# Side-chain replacements in a minibinder against a bacterial TIR domain-containing protein

The target was a bacterial TIR domain-containing protein.

Target sequence: MPDVFISYATTDGGIADFVHKHLSTDGLNVFMAGISLSPGVPWSQEIRSKLDISPWVIFLASEAACCSPYVQQELGMALHGNKHVIPIVWDMEPSRLPGWIKELQAVDLRRATLDQIREKFTEIANVIKQDKTNGWLIAGALLGALIYLASRK

The site comprised target helix residues Gly13 to Ile15, Asp17, Phe18, Lys21, Glu63, Leu114, Asp115, Ile117 and Arg118, together with loop residues Thr11, Asp12, Trp90, Asp91 and Arg110 to Thr113.

Starting binder sequence: MEKLFELILSGNPEKKDIKEALEEVADGYSKSDIDELRNYAMDARDSEDEEEKKEIYRKFQNFVFRLIA

This is the structural model for those sequences.
């Protein structure tokens, strides 16, 4: 049972592998769903099933990922499932996020050093672990603090 | 790797700064990985096309993330 579902375009495999390994090393069960940019490739039942049972979704928001209709399908399902969705940007403006994803507070890594990026994903892992243990109210507060601290610098 | 990452993404590093940054990471990575990092650094430095630079930066970032994973 995944603790977190990573949604990413297959062309962003490097950052996806990094996030997967970092969160897994922190003890989280991580599922990765690489999204084909080819038209007409549907999700497997396994991918849909894993998304359905995962309480947290990390969306690695590149231009490639944001142009995929299957990414928007995934995130729409996550919101209907009452899940926490965290958009991550590193090479595009957060204002270019599509549709209702734009209303979510993104974690903005565009000016972050590698050390700051590592620290940010440790903080995300801690929020998810607290959610497992203490419930959604505490996790929501910690997520808000994470976004607030990121926006100050 | 921090210095190299920051240096290349800052835009227009000098060749000497690239050489120094690569020497700092050389013991931690294979020769082929160091060569590829050098190629990204020189390609980014030498490019005068903004679209080409963006693609070089994207590939460089993806490669670095894979190396430090």
């Amino acid at each position: 049972m995944p603790d977190v579902f990573i949604s990413y375009a297959t062309t962003d495999g490097g950052i996806a592998d990094f996030v997967h390994k970092h969160l897994s090393t922190d003890g989280l069960n991580v599922f990765m769903a690489g999204i084909s940019l080819s038209p007409g490739v549907p999700w497997s039942q396994e991918i849909r099933s894993k998304l359905d049972i995962s309480p947290w979704v990390i969306f690695l928001a590149s231009e490639a990922a944001c142009c995929s209709p299957y990414v928007q399908q995934e995130l729409g399902m996550a919101l209907h499932g009452n899940k926490h969705v965290i958009p991550i940007v590193w090479d595009m403006e957060p204002s270019r996020l599509p549709g209702w994803i734009k209303e979510l507070q993104a974690v903005d890594l565009r000016r972050a050093t590698l050390d700051q990026i590592r620290e940010k994903f440790t903080e995300i892992a801690n929020v998810i672990k607290q959610d497992k243990t203490n419930g959604w109210l505490i996790a929501g507060a910690l997520l808000g603090a994470l976004i607030y601290l990121a926006s100050r610098k | 790797m921090e210095k190299l990452f920051e240096l290349i993404l800052s835009g227009n590093p000098e060749k000497k700064d690239i050489k120094e940054a690569l020497e700092e990471v050389a013991d931690g990575y294979s020769k082929s990985d160091i060569d590829e990092l050098r190629n990204y650094a020189m390609d980014a430095r030498d490019s005068e096309d903004e679209e080409e630079k963006k693609e070089i930066y994207r590939k460089f970032q993806n490669f670095v993330f894979r190396l430090i994973a």

This 69-residue minibinder faced the site with its first and fourth helices. Each variant was made from, and compared with, the best design so far, termed the parent sequence. All structures and binding effects were computed and would need experiments to confirm them.

(1) Replacing binder Phe5 with Tyr, in the first helix, gave a better predicted binder. Both rings packed against target Leu114, so the aromatic contact with this aliphatic side chain survived. The added hydroxyl made no identified hydrogen bond to the target, leaving the gain unexplained. Tyr5 entered the parent sequence.

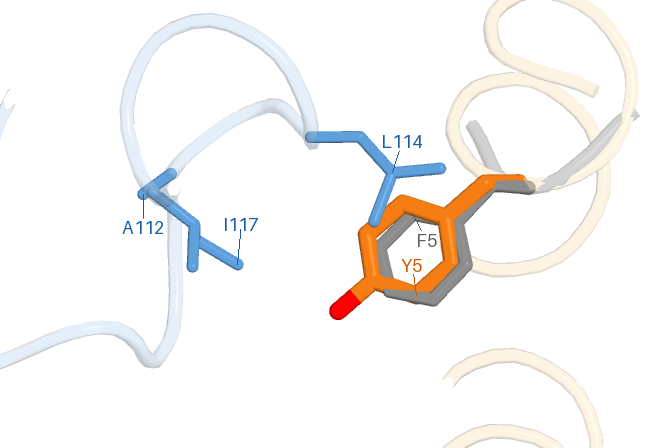
Phe5 to Tyr is shown near target Ala112, Leu114 and Ile117, with the old side chain gray, the new one orange and target residues blue. Throughout, dashed lines are the polar contacts of just the one model drawn; the text goes by what most predictions agree on, which may be fewer bonds.

(2) Glu6 to Tyr, at the next binder position, produced a predicted loss. Tyrosine kept the packing on target Thr113 and added hydrogen bonds to the backbone of Ala112 and Thr113. Binder Arg58 and Asn62 also gained contacts, but binder Glu2 lost its salt bridge to target Arg118. The added contacts thus did not translate into a better design, and Glu6 stayed.

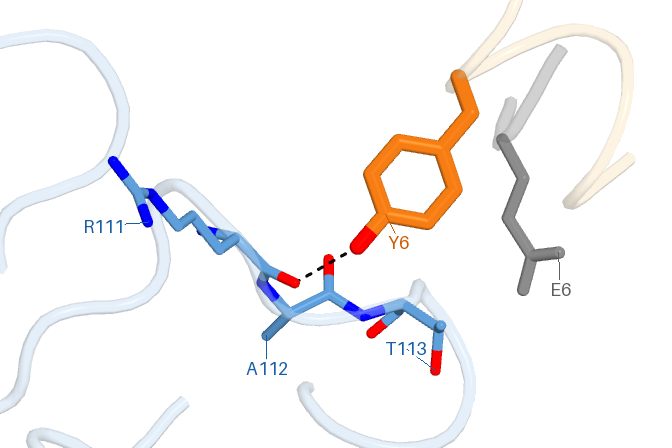
Glu6 to Tyr is shown with target Arg111, Ala112 and Thr113.

(3) Asn62 to Thr, in the binder's fourth helix, made a much poorer predicted binder, with no reliably modelled complex. Asparagine had rested against target Asp12 and hydrogen-bonded to the backbone of Gly14 and Ile15. The shorter, branched threonine probably could not reach those backbone groups as the amide had. Asn62 was retained.

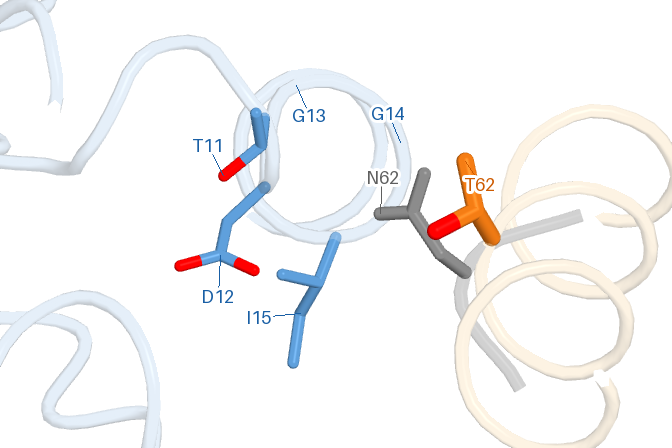
Asn62 to Thr is shown beside target residues Thr11 to Ile15.

(4) Glu6 to Val and Ala44 to Phe together yielded a predicted gain. Valine still lay against target Thr113, while position 44, in the binder's third helix, had no steady target contact before or after. Binder Glu2 gained a hydrogen bond to Thr113, and binder Leu9 met target Arg111. The Glu2 salt bridge to target Arg118 disappeared here too, so its absence alone could not explain variant 2. Neither replacement could be credited separately, and both were carried forward.

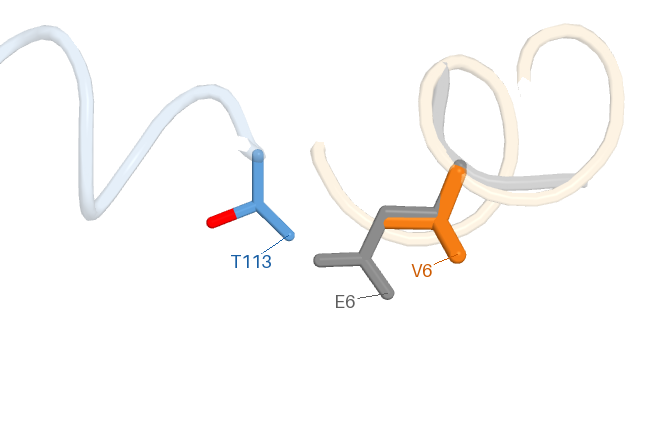
Glu6 to Val is shown against target Thr113.

(5) Ala69 to Gly, at the binder's C terminus, resulted in a poorer predicted binder. Alanine had packed on target Asp17 and Phe18, whereas glycine only grazed these residues and Lys21. The methyl group apparently supplied useful packing at the edge of the site, and it was kept.

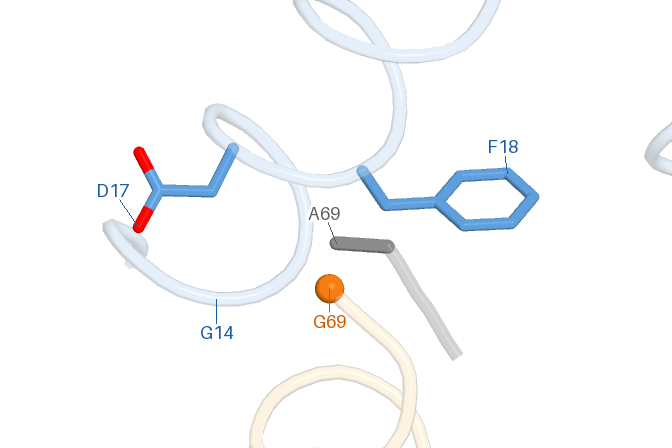
Ala69 to Gly is shown with target Gly14, Asp17 and Phe18.

(6) Combining Val64 to Glu with Ile68 to Lys caused a large predicted loss, and the binder could not be placed with confidence. Both original fourth-helix side chains had contacted target Leu114, and Ile68 also met Phe18. Charged groups were probably costly to bury against this nonpolar surface, although their separate effects were unknown. The pair was discarded.

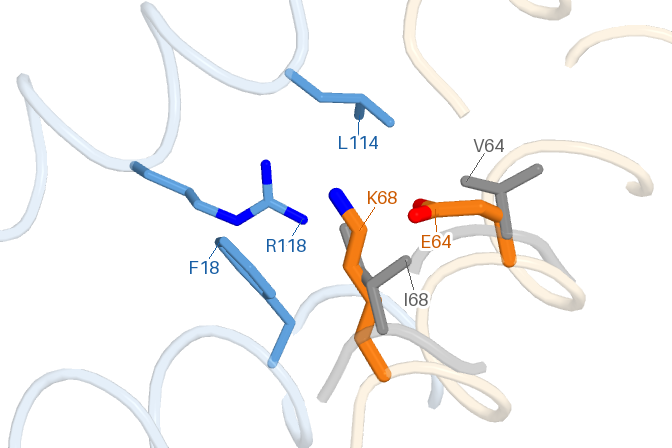
Val64 to Glu and Ile68 to Lys are overlaid on the parent's pose near target Phe18, Leu114 and Arg118.

(7) The variant carrying Phe65 to Gln and Ala69 to Lys was a far poorer predicted binder and had no dependable pose. Binder Phe65 had covered target Gly14, Ile15, Phe18 and Ile117, a hydrophobic patch that a polar amide would be expected to fill badly. Lysine meanwhile replaced the small contact with target Asp17 and Phe18. Either change could have contributed, and neither was kept.

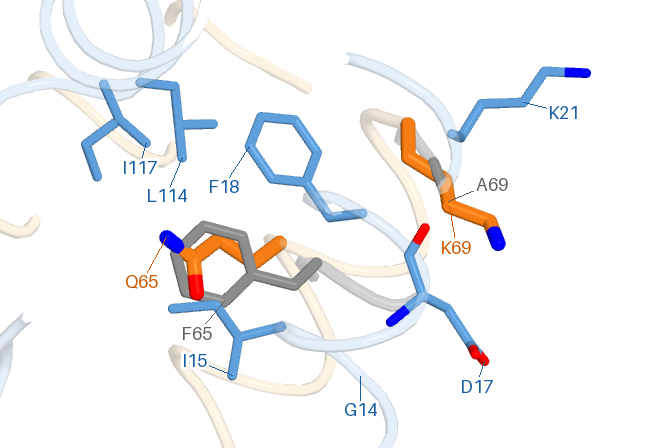
Phe65 to Gln and Ala69 to Lys are overlaid on the parent's pose near target Gly14, Ile15, Asp17, Phe18 and Ile117.

(8) A predicted loss followed Ala69 to Met. Methionine touched the same target residues as alanine, Asp17 and Phe18, so the contacts did not explain the difference. Taken with the glycine variant, the result suggested that a methyl group was enough here and that a long, flexible chain offered no advantage. Ala69 remained.

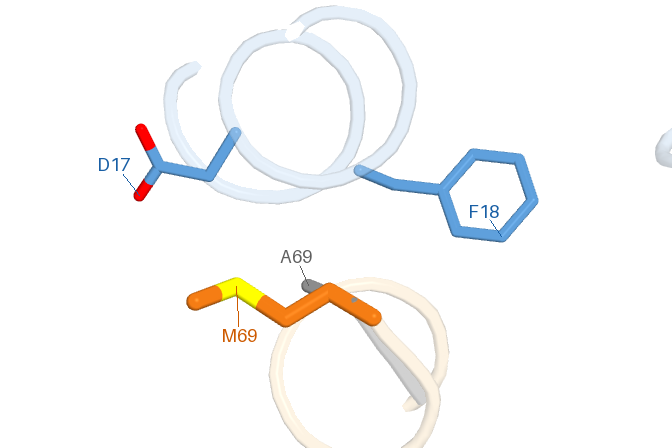
Ala69 to Met is shown against target Asp17 and Phe18.

(9) Glu2 to Lys, in the binder's first helix, brought a large predicted loss and left the binding mode uncertain. Glutamate had hydrogen-bonded to target Thr113 and the backbone of Leu114 and Asp115, while packing on the latter two. Although it lay close to the like charge of Asp115, reversing its charge did not help. Lysine cannot accept hydrogen bonds from backbone amides, which probably mattered more. Glu2 was retained.

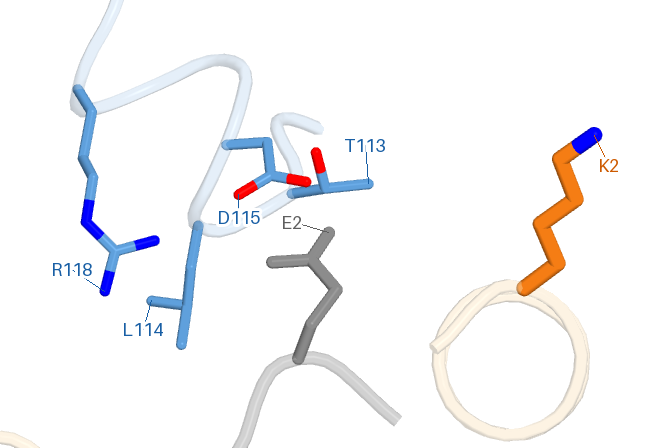
Glu2 to Lys is overlaid on the parent's pose beside target Thr113, Leu114, Asp115 and Arg118.

(10) Tyr5 to Ile, paired with Phe65 to Met, gave a much poorer predicted binder that lacked a trustworthy pose. One binder ring had rested on target Leu114, and the other on Gly14, Ile15, Phe18 and Ile117. Both substitutes were hydrophobic, which suggested that ring shape mattered at one or both positions. The parent sequence was unchanged.

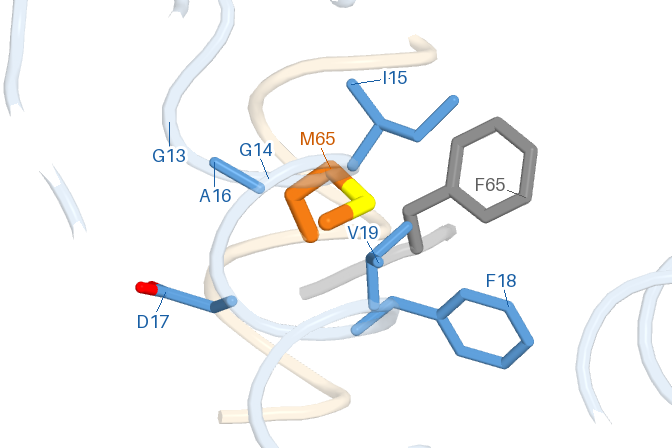
Phe65 to Met is overlaid on the parent's pose alongside target residues Gly13 to Val19.

(11) With Arg58 to Asn, in the fourth helix, the design became a poorer predicted binder. Asparagine preserved the packing on target Asp91 and added a hydrogen bond to it, while binder Lys54 formed a salt bridge with target Glu63. These additions may not have made up for removing a long, positive side chain from an acidic region. Arg58 stayed.

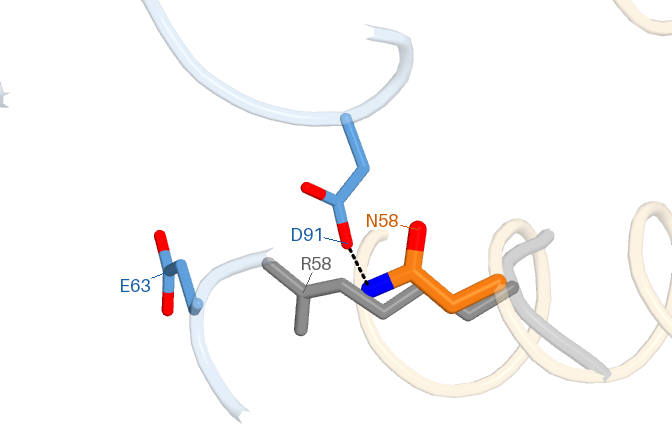
Arg58 to Asn is shown with target Glu63 and Asp91.

(12) Phe65 to Trp led to a large predicted loss. The indole still contacted target Gly14, Ile15 and Phe18, but it met Trp90 in place of Ile117, and binder Arg66 newly touched target Gly13. The bigger ring probably fitted the patch less well, indicating that aromatic character alone was insufficient. Phe65 was kept.

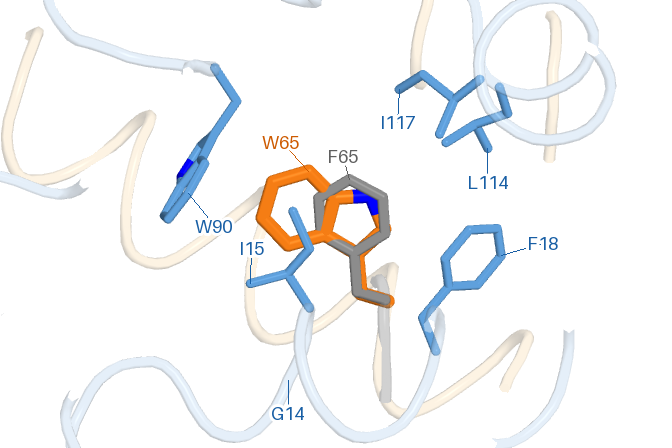
Phe65 to Trp is shown among target Gly14, Ile15, Phe18, Trp90, Leu114 and Ile117.

(13) Tyr5 to Leu alone produced a far poorer predicted binder, for which no credible complex emerged. Tyrosine, like phenylalanine before it, had packed on target Leu114. Leucine is also nonpolar but lacks their reach and flat face. This result and the paired isoleucine variant were consistent with a preference for a ring, and Tyr5 remained.

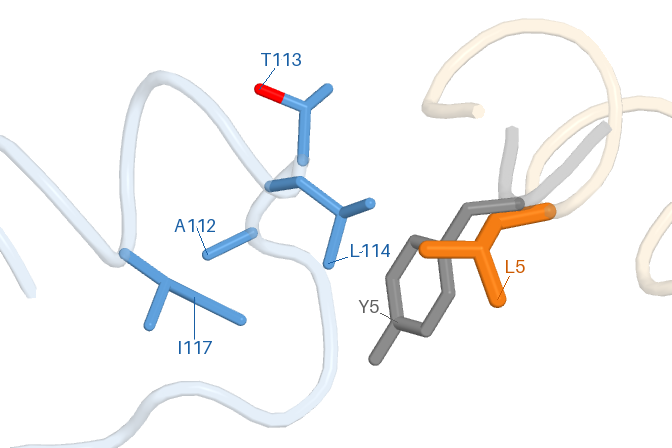
Tyr5 to Leu is overlaid on the parent's pose near target Ala112, Thr113, Leu114 and Ile117.

(14) The outcome of Glu2 to Ile was a large predicted loss, with the binder's position unresolved. Isoleucine removed the like charge near target Asp115, but its side chain could form none of glutamate's hydrogen bonds to Thr113 or the Leu114 and Asp115 backbone. As with lysine, a bulky group lacking an acceptor seemed ill suited to this polar spot. It was not adopted.

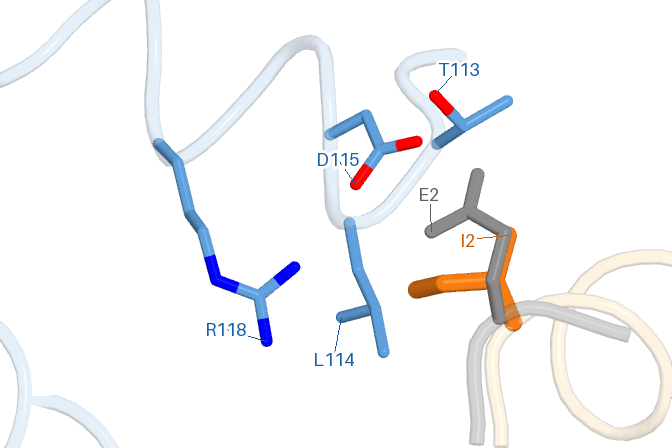
Glu2 to Ile is overlaid on the parent's pose with target Thr113, Leu114, Asp115 and Arg118.

(15) Arg58 to Ser with Val64 to Ala made a much poorer predicted binder, whose placement was unreliable. Binder Arg58 had contacted target Asp91, and binder Val64 had contacted target Leu114. Shortening both probably weakened the fourth helix's packing at two points, but the loss could not be divided between them. Both parent residues were retained.

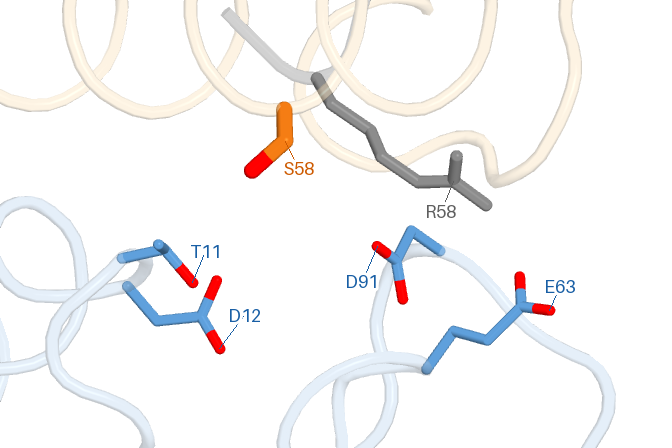
Arg58 to Ser is shown near target Thr11, Asp12, Glu63 and Asp91.

(16) Ile68 to Val, near the end of the fourth helix, gave a predicted loss. Isoleucine had spanned target Phe18 and Leu114, whereas valine, one carbon smaller, reached only Phe18. Bridging both hydrophobic side chains appeared to be this position's role, and Ile68 stayed.

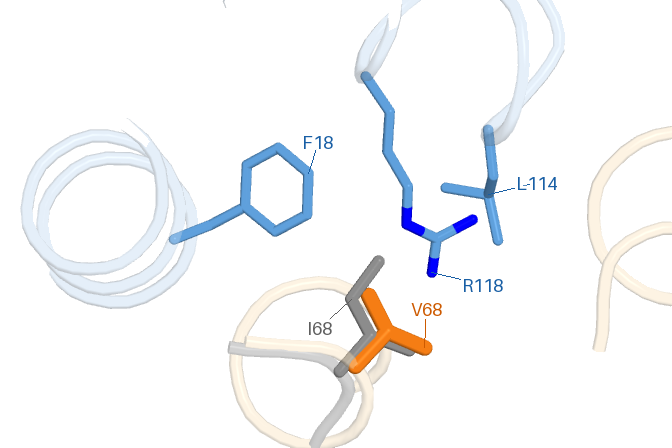
Ile68 to Val is shown with target Phe18, Leu114 and Arg118.

(17) Gln61 to Phe, also in the fourth helix, yielded a much better predicted binder. Glutamine had only brushed target Trp90 and Asp91, but phenylalanine packed against Ile15 and Trp90. The ring probably covered nonpolar surface that the amide had left underused. Binder Tyr5 additionally reached target Ile117, and binder Arg58 reached target Glu63. This variant became the parent sequence.

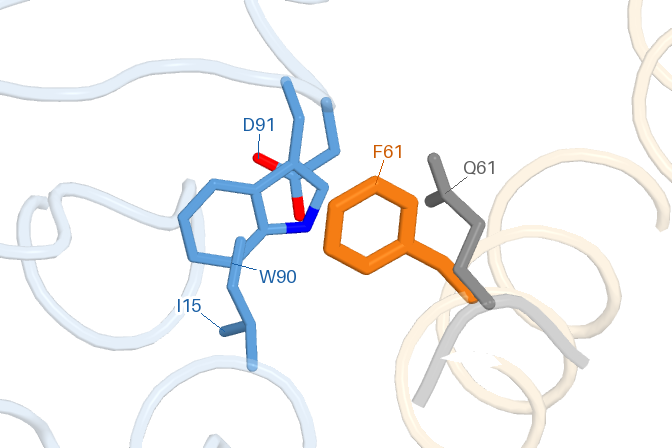
Gln61 to Phe is shown with target Ile15, Trp90 and Asp91.

(18) Arg58 to Glu incurred a large predicted loss, and no convincing pose was found. In the new parent sequence, arginine had formed salt bridges with target Glu63 and Asp91. Glutamate would be expected to repel both, consistent with a larger penalty than neutral asparagine had brought in the earlier parent. Arg58 was retained.

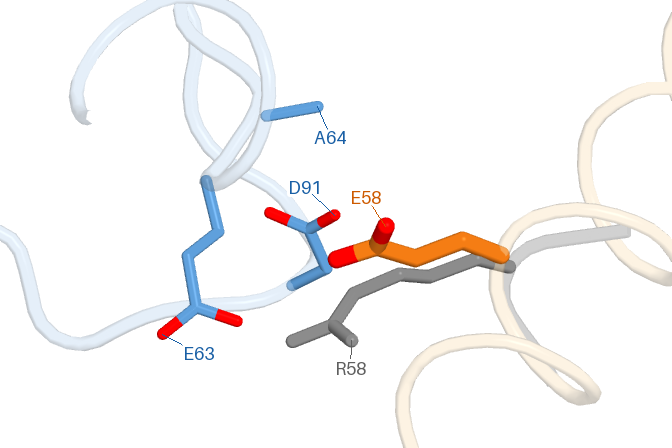
Arg58 to Glu is overlaid on the parent's pose beside target Glu63, Ala64 and Asp91.

(19) Glu2 to Ala resulted in a poorer predicted binder. The hydrogen bonds to target Thr113 and the Leu114 and Asp115 backbone vanished, leaving a marginal contact with Leu114. The penalty was smaller than the earlier ones for lysine or isoleucine, perhaps because alanine gave up those bonds without adding unsuitable bulk. Glu2 was kept.

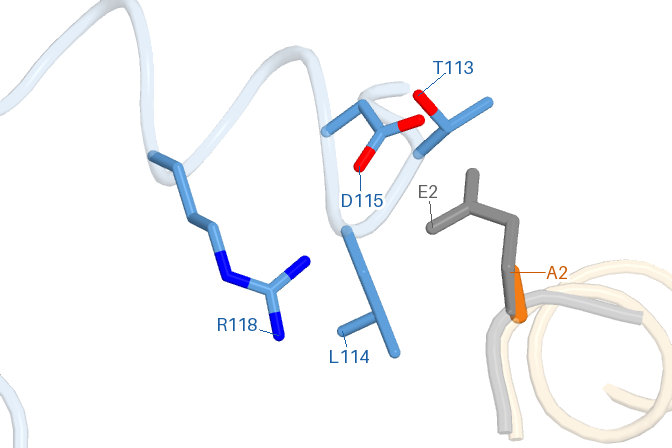
Glu2 to Ala is shown with target Thr113, Leu114, Asp115 and Arg118.

Variant 17 was the best design overall, carrying Phe5 to Tyr, Glu6 to Val, Ala44 to Phe and Gln61 to Phe. It was a much better predicted binder than the starting sequence, and its interface was modelled with confidence.

Final binder sequence: MEKLYVLILSGNPEKKDIKEALEEVADGYSKSDIDELRNYAMDFRDSEDEEEKKEIYRKFFNFVFRLIA

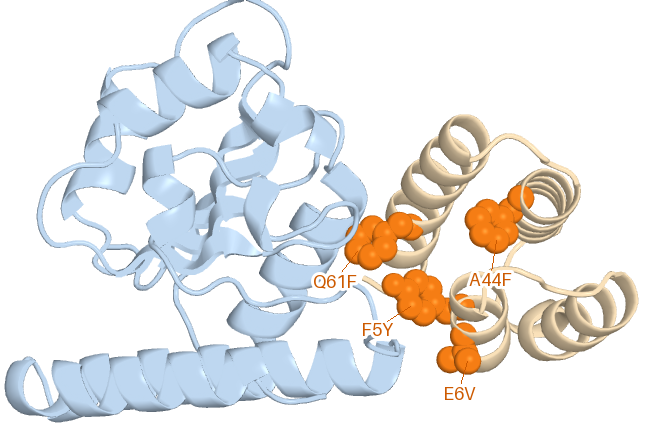
The final complex is shown with the target pale blue, the binder pale orange and side chains differing from the start as orange spheres.

The predictions favored close coverage of the hydrophobic surface formed by target Ile15, Phe18, Trp90, Leu114 and Ile117. On the binder, this meant phenylalanine at 61 and 65, tyrosine at 5, isoleucine at 68 and a small alanine at 69. Valine at 64 also contributed packing, although it was never varied alone, and Val6 and Phe44 were supported only as a pair.

Around that surface, the predictions favored hydrogen bonds to the target backbone from binder Glu2 and Asn62, and the positive charge of binder Arg58 beside target Glu63 and Asp91. They disfavored removing those polar groups, placing an acid at 58, or introducing the charged pair at 64 and 68. Nonpolar side chains of a different size or shape also fared worse, including leucine at 5, tryptophan at 65, valine at 68 and methionine at 69.